Researcher: Our target is a DUF4325 domain-containing protein, possibly just one domain of it, and the binder is a nanobody. Where is the site?

Modeller: It spans strands, neighbouring helices and connecting loops. Every structure and binding effect here is computed, and none is measured.

Researcher: The target sequence is: MTKIELYNYTGDFAENKDIAKDLRINCIEPNIVNDSVQLDFNNITSATQSFIHALISNVIRINGVDVLDRLYFKNCNDQIKTIINIVVDYVQDGIFIDPEDM

The starting nanobody is: QVQLQESGGGLVQAGGSLRLSCTTSGLTFSRTILSWFRQAPGEEREFVGAISVSDGSTDYADSVKGRFTISRDNAKNTFYLQMNSLKTEDTAVYYCAAGRRFFINDAPDYAYWGQGTQVTVSS

The predicted pose of the binder on its target:
Amino acid sequence: MTKIELYNYTGDFAENKDIAKDLRINCIEPNIVNDSVQLDFNNITSATQSFIHALISNVIRINGVDVLDRLYFKNCNDQIKTIINIVVDYVQDGIFIDPEDM
Amino acid sequence: QVQLQESGGGLVQAGGSLRLSCTTSGLTFSRTILSWFRQAPGEEREFVGAISVSDGSTDYADSVKGRFTISRDNAKNTFYLQMNSLKTEDTAVYYCAAGRRFFINDAPDYAYWGQGTQVTVSS
Repeated sequence: MTKIELYNYTGDFAENKDIAKDLRINCIEPNIVNDSVQLDFNNITSATQSFIHALISNVIRINGVDVLDRLYFKNCNDQIKTIINIVVDYVQDGIFIDPEDM
Repeated sequence: QVQLQESGGGLVQAGGSLRLSCTTSGLTFSRTILSWFRQAPGEEREFVGAISVSDGSTDYADSVKGRFTISRDNAKNTFYLQMNSLKTEDTAVYYCAAGRRFFINDAPDYAYWGQGTQVTVSS
């Protein structure tokens, strides 16, 4: 299991889409093919939907919904869980990803 | 249908060891997380640890790390909680759980639960 401590990249407010994209391409995508990935939200007090979308949406779209059996979220507060569920549901409903968010 | 059943609870002296078992049935999908939770009287259920079905990797609460170990026996559809160096504050009802969602350390995110087994650590 590859463990990623998001606070080390974002501080307490996870909002920067460029950081999310860098984490997705450099840390999540290379490891999710053959391993599980844990995203640790410890010390993250809030996140934006655009950050979460940039972080995980393309991972789910490209690898299919079964990737959710290898992608784990730890230490999420209720706001962050709500956003993650919204983003996951959005991708599972087949809604196109905005190209500017890739 | 998914069923989980704990066994192995009991009375043990502080400093002792105990192994809990959780027998699973009806897991027809690749379940990614099998977990142990515990609940002391008047408290909410507390995450103890988890094991990933896909790669066998583990995660633990800080309060038990280094003392508790989770393992799995695929041939028996059973996973275990080995509890060493037990303390009186480890006294609780221990539950096994299986999650269909990807949140790993919060009890409301688990869909399937065992009935619980009592562990009592005496001083």

Numbering runs sequentially along each chain, without an antibody scheme. Each mutant is made from, and compared with, the best design so far, our parent sequence. Does Ser57→Thr/Phe102→Met/Ile104→Leu/Asn105→Leu retain, exceed or fall short of its binding?

Modeller: It is predicted to fall far short. In the parent's CDR3, Phe102 lies against target Leu68, Phe73, Ile84 and Val88, and both it and Ile104 form backbone hydrogen bonds with Phe73. Asn105 hydrogen-bonds to target Asn75, which leucine's side chain cannot do, while CDR2's Ser57 touches target Met1. The mutant has no reliable placement, so no single replacement can be blamed.

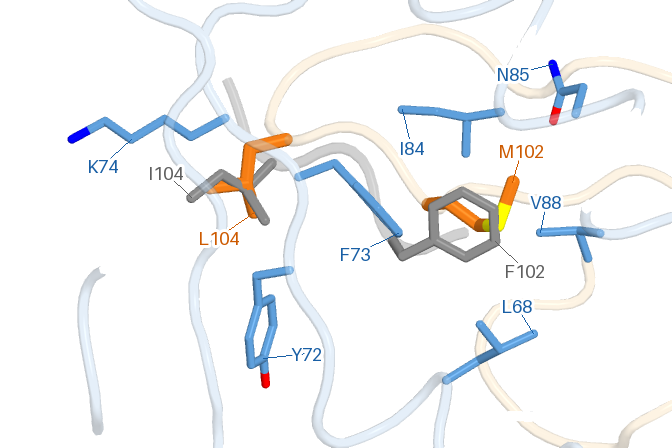
Phe102→Met and Ile104→Leu near target Tyr72, Phe73 and Ile84, with old side chains gray, new ones orange and target residues blue. Each close-up shows one of several predicted models, with close polar atoms joined by dashes; the text goes by what most predictions agree on, which may be fewer bonds.

Researcher: Does Phe103→Leu/Ile104→His/Asp109→Ser strengthen the hold on the target?

Modeller: No, predicted binding is far weaker, with no dependable pose. The parent's Phe103 nestles among target Phe73, Cys76, Lys81, Ile84 and Asn85, and Asp109 forms a salt bridge with Lys81. Shrinking the former, neutralising the latter and making position 104 polar could each cost something.

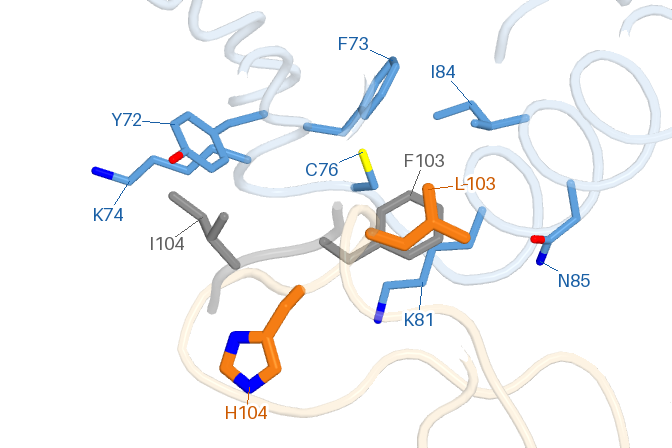
Phe103→Leu and Ile104→His beside target Tyr72, Phe73, Cys76 and Lys81.

Researcher: Does Ser30→Gln/Thr32→Ser/Ile33→Met/Asp59→Arg improve complementarity?

Modeller: No, modelled binding worsens greatly, and the pose is unresolved. In the parent's CDR1, Ser30 grazes target Asp69, Thr32 has no steady contact and Ile33 leans on target Tyr72. CDR2's Asp59 pairs with target Lys3 and Lys74, so arginine there plausibly turns attraction into repulsion.

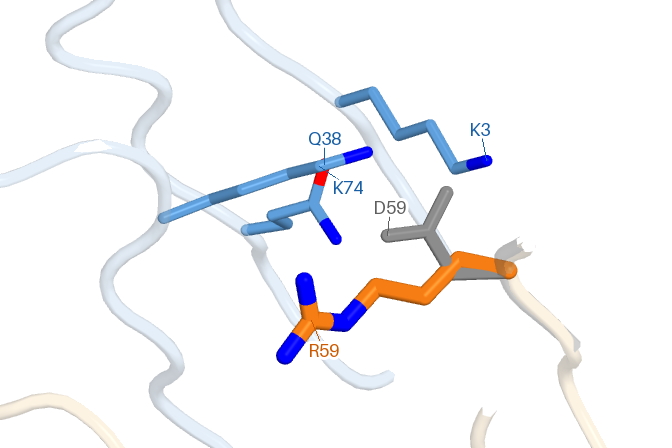
Asp59→Arg, laid onto the parent's pose, near target Lys3, Gln38 and Lys74.

Researcher: Is Ser57→Leu/Ile104→Trp a downgrade?

Modeller: Yes, a large predicted downgrade. Both replacements add bulk, position 57 beside target Met1 and position 104 against target Tyr72 and Lys74. Tryptophan might crowd the backbone pairing with Phe73, but there is no trustworthy pose to confirm that.

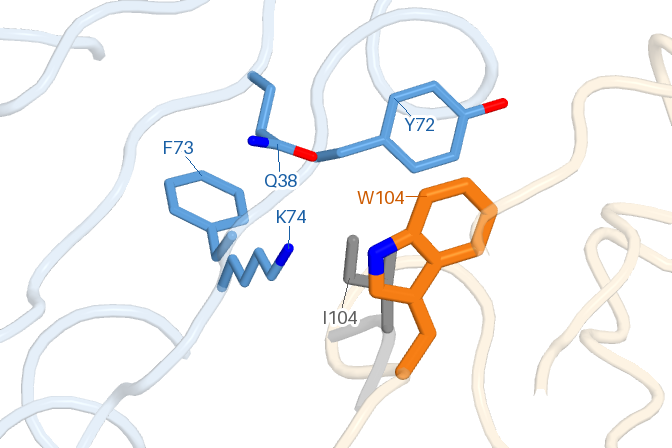
Ile104→Trp beside target Gln38, Tyr72, Phe73 and Lys74.

Researcher: How does Ile104→Leu alone compare with the parent sequence?

Modeller: Its predicted binding falls short. Leucine keeps the backbone bond to target Phe73 and the contact with Tyr72, but trades Lys74 for Gln38. Moving the side chain's branch point seems to give a poorer fit in this parent.

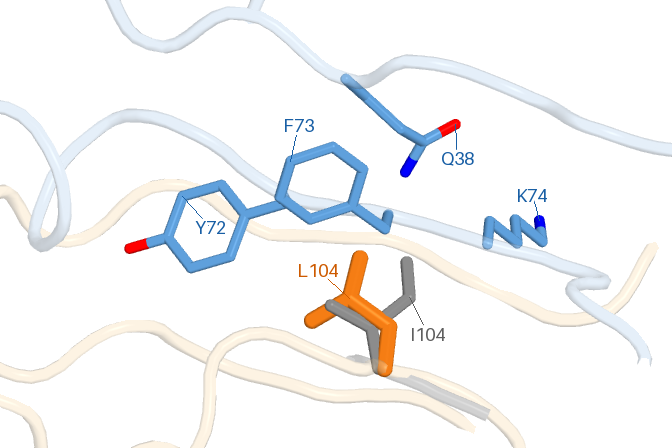
Ile104→Leu among target Gln38, Tyr72, Phe73 and Lys74.

Researcher: Does Ile33→Val/Asp59→Glu tighten the grip?

Modeller: No, binding is expected to be much weaker, and no convincing pose emerges. Valine shortens the side chain touching target Tyr72, while glutamate lengthens the acid facing Lys3 and Lys74. Charge and hydrophobic character are preserved, so reach may matter at one or both positions.

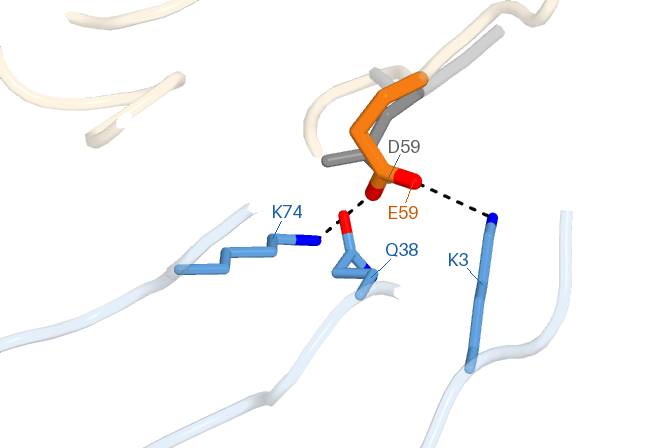
Asp59→Glu near target Lys3, Gln38 and Lys74.

Researcher: Does Ser57→Ala make the surfaces fit better?

Modeller: No, predicted binding is essentially unchanged. Alanine touches target Met1 as serine does, suggesting that the hydroxyl adds little here. The starting design remains the parent sequence.

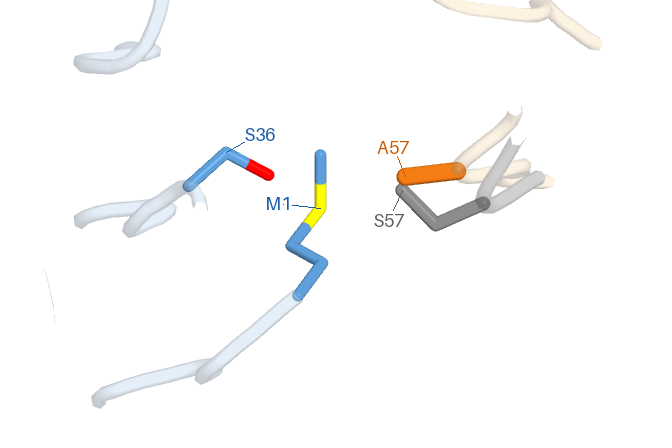
Ser57→Ala beside target Met1 and Ser36.

Researcher: Should Ser52→Gly count as a downgrade?

Modeller: No, it is a predicted upgrade and becomes the parent sequence. Ser52, in CDR2, hydrogen-bonds to target Tyr72, which glycine only brushes. However, binder Asp55, previously bonded to target Ser36, now rests against Tyr72 and hydrogen-bonds to it. Removing the side chain may let the loop settle better around that ring.

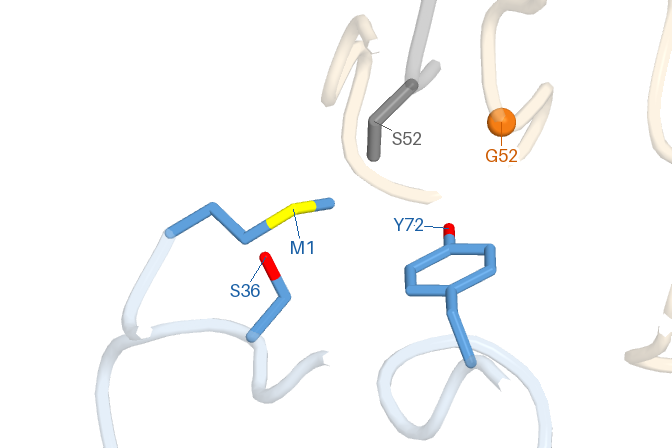
Ser52→Gly near target Met1, Ser36 and Tyr72.

Researcher: Does Arg31→Ser/Gly52→Val/Asp59→Tyr/Ile104→Val match, beat or trail that parent?

Modeller: It trails far behind in the prediction, and the pose shifts. Ser31 still touches target Leu68, and Val104 keeps the Phe73 backbone bond. But Tyr59 loses the salt bridges to Lys3 and Lys74, and binder residues 33, 52 and 55 let go of Tyr72. New links from binder Arg100 to target Asn85 and Asp89 apparently cannot compensate.

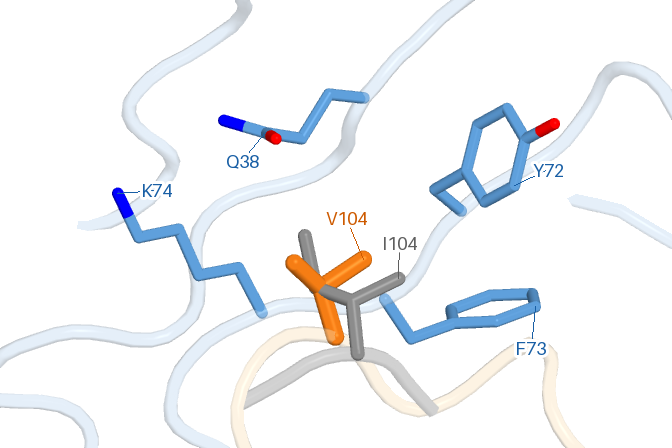
Ile104→Val beside target Gln38, Tyr72, Phe73 and Lys74.

Researcher: Does Phe102→Tyr/Ile104→Leu strengthen binding?

Modeller: No, computed binding is far weaker. Tyr102 keeps phenylalanine's contacts and adds a hydrogen bond to target Asn85, while Leu104 again loses Lys74. The contacts do not explain so large a drop.

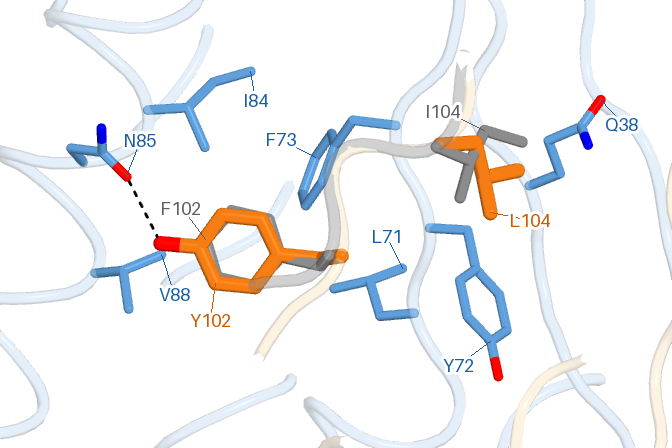
Phe102→Tyr and Ile104→Leu near target Tyr72, Phe73, Asn85 and Val88.

Researcher: Does Ile33→Ser/Asp55→Met/Phe103→Glu/Asn105→Ser improve the fit?

Modeller: No, predicted binding worsens sharply, with no credible pose. The replacements alter the parent's contacts with target Tyr72 at positions 33 and 55, and shorten the side chain bonded to Asn75. Glu103 also brings charge to a largely hydrophobic patch, probably a costly move even with target Lys81 nearby.

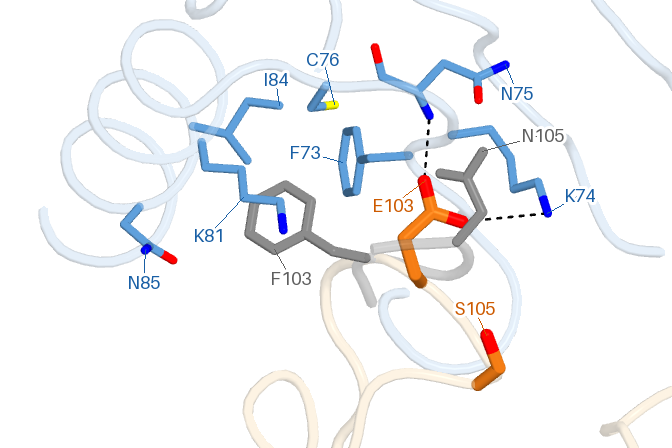
Phe103→Glu and Asn105→Ser near target Phe73, Asn75, Lys81 and Ile84.

Researcher: Is Arg31→Thr/Asp55→Asn/Phe102→Val a step down?

Modeller: Yes, a large one by prediction, and its placement is uncertain. In the parent, Arg31 touches target Leu68 and Asp55 bonds to Tyr72. Valine may be too small to span Leu68, Phe73, Ile84 and Val88 as Phe102 does, though its effect is not isolated.

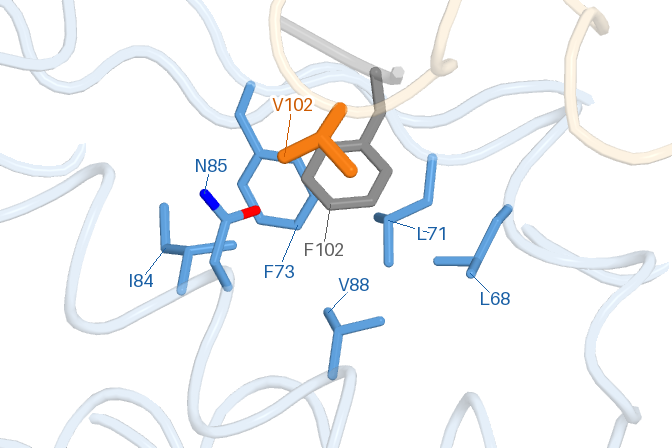
Phe102→Val among target Leu68, Phe73, Ile84 and Val88.

Researcher: Does Asp55→Phe/Phe103→Met retain, exceed or fall short of the parent's binding?

Modeller: It is predicted to fall far short, without a settled pose. Phenylalanine's side chain cannot make Asp55's hydrogen bond to target Tyr72. Methionine stays hydrophobic but lacks the flat ring that sits against target Phe73 and Ile84. Either loss could matter.

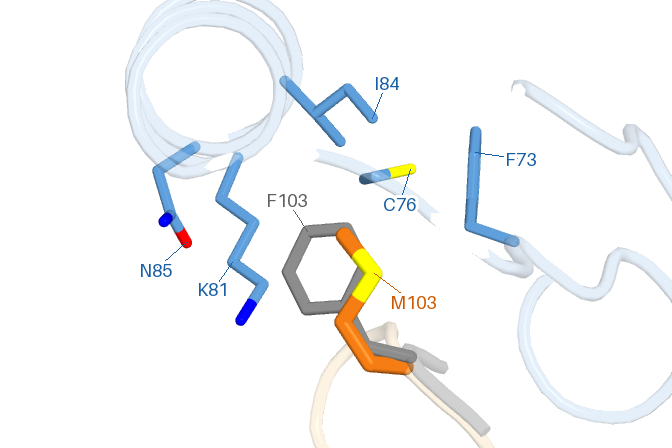
Phe103→Met beside target Phe73, Cys76, Lys81, Ile84 and Asn85.

Researcher: Does Ile33→Leu/Gly52→Val/Ser54→Trp/Ser57→Tyr give a stronger hold?

Modeller: No, the modelled hold is far weaker, and the binder finds no clear position. In this parent, Ile33 and Gly52 lie by target Tyr72, Ser54 touches Asp69, and Ser57 hydrogen-bonds to Ser36. Enlarging three CDR2 residues together may overcrowd that surface.

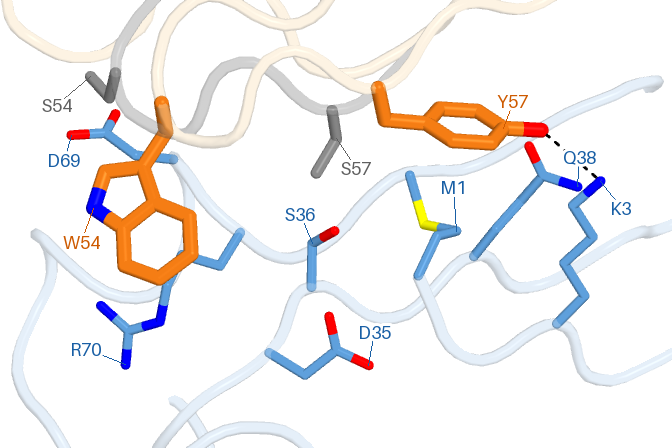
Ser57→Tyr and Ser54→Trp near target Met1, Ser36, Asp69 and Arg70.

Researcher: Does Ile33→Leu/Arg101→Pro/Asp109→Lys improve complementarity?

Modeller: No, predicted binding worsens greatly. Leu33 still touches target Tyr72, but Pro101 gives up arginine's hydrogen bond to Asn85, and Lys109 loses the salt bridge to Lys81. The pose moves, pulling binder Asp55 off Tyr72 and bringing binder Arg31 near the like-charged target Arg70. The charge reversal and proline's rigidity are both plausible causes.

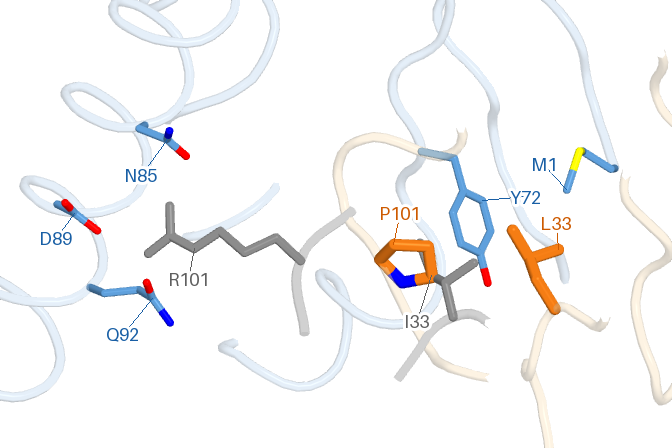
Arg101→Pro and Ile33→Leu near target Tyr72, Asn85 and Asp89.

Researcher: Would you call Asp55→Ser/Ser57→Ala a downgrade?

Modeller: No, it is a predicted upgrade, and both replacements enter the parent sequence. Ser55 keeps the hydrogen bond to target Tyr72 with a smaller, uncharged side chain. Ala57 exchanges a bond to Ser36 for contact with Met1. Ser57→Ala alone makes little difference in the starting design, which points toward Ser55, although that comparison uses a different parent.

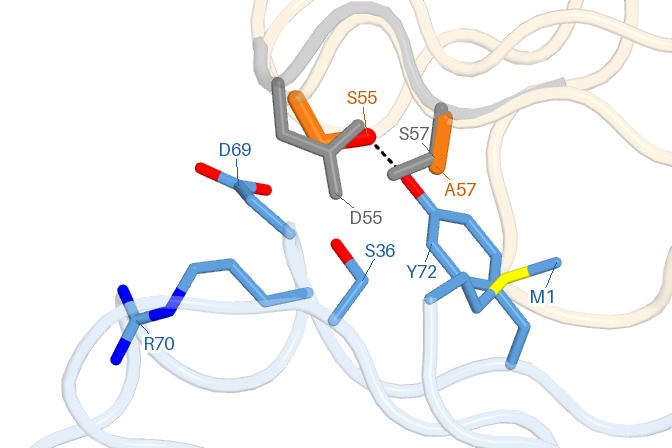
Asp55→Ser and Ser57→Ala near target Met1, Ser36 and Tyr72.

Researcher: Where does Arg101→Gly/Phe102→Tyr/Ile104→Leu stand against that parent?

Modeller: It exceeds the parent's predicted binding and takes its place. Gly101 drops the hydrogen bond to target Asn85, and Tyr102 makes one instead, while leaving Leu68. Leu104 touches Gln38 and Tyr72 but loses Lys74, and the Phe73 backbone pairing persists. Binder Asp106 gains contact with Lys81, whereas Arg31 loses its links to Val65 and Asp69.

Phe102→Tyr/Ile104→Leu fares badly in the earlier mutant, so glycine may free the loop or clear access to Asn85. CDR2 also differs between those parents, so Gly101 cannot take sole credit.

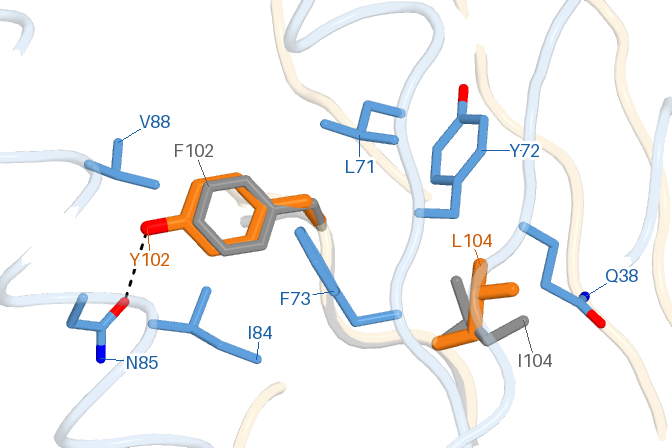
Phe102→Tyr and Ile104→Leu beside target Gln38, Tyr72, Phe73 and Asn85.

Researcher: Does Phe29→Ser/Ser54→Met/Gly99→Gln/Pro108→Arg strengthen the hold?

Modeller: Yes, predicted binding strengthens, and all four replacements are kept. Where Pro108 has no steady contact, Arg108 forms a salt bridge with target Asp78, though it also approaches the positive Lys81. Met54 touches Asp69 as serine does, positions 29 and 99 stay without steady contacts, and Tyr102 loses Ile84. The salt bridge is a plausible source of the gain, but it is not tested alone.

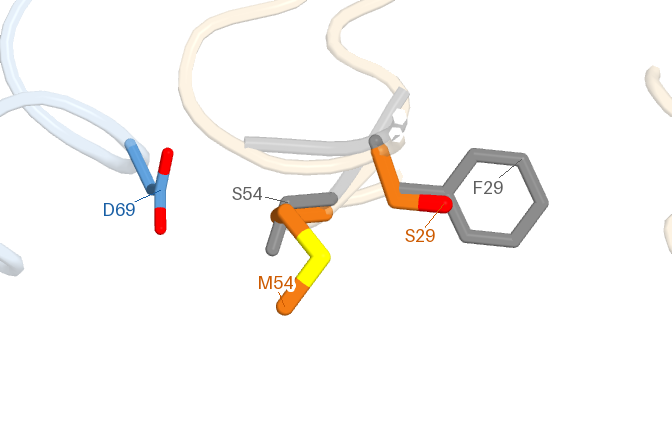
Ser54→Met and Phe29→Ser, shown with target Asp69.

Researcher: Which design is best overall?

Modeller: That last mutant, which has a confidently modelled interface and is predicted to bind far better than the start. Its sequence is: QVQLQESGGGLVQAGGSLRLSCTTSGLTSSRTILSWFRQAPGEEREFVGAIGVMSGATDYADSVKGRFTISRDNAKNTFYLQMNSLKTEDTAVYYCAAQRGYFLNDARDYAYWGQGTQVTVSS

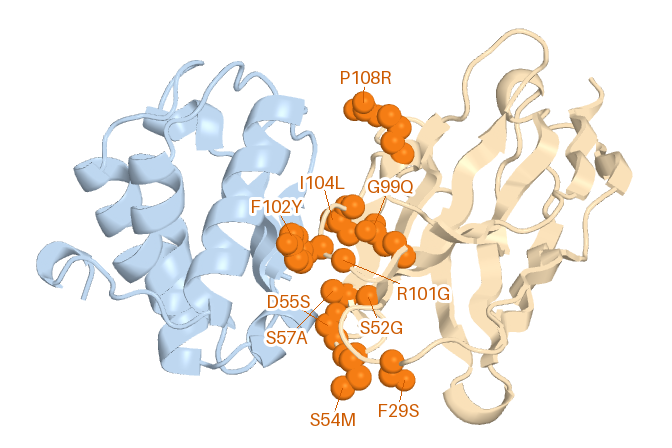
The final complex, with the target pale blue, the binder pale orange and side chains that differ from the start as orange spheres.

Researcher: What does this target want from a binder?

Modeller: The predictions favor a CDR3 that pairs its backbone with target Phe73 through positions 102 and 104. They favor an aromatic ring at 102, phenylalanine at 103 between the strand and helix, and a medium aliphatic side chain at 104. Tyr102 and Leu104 come out ahead only alongside Gly101 and the revised CDR2.

Around that core, they favor Asn105 for hydrogen bonding to target Asn75, Asp59 for Lys3 and Lys74, Asp106 and Asp109 for Lys81, and possibly Arg108 for Asp78. Near target Tyr72 and Met1, Ile33 works with small residues: Gly52, a hydrogen-bonding Ser55 and Ala57.

They disfavor reversing the charges at 59 and 109, removing the rings at 102 and 103, adding bulk at 52, 55 or 57, and putting a very large or polar residue at 104. Those warnings come from mutants with several replacements, so each is an inference about the individual position.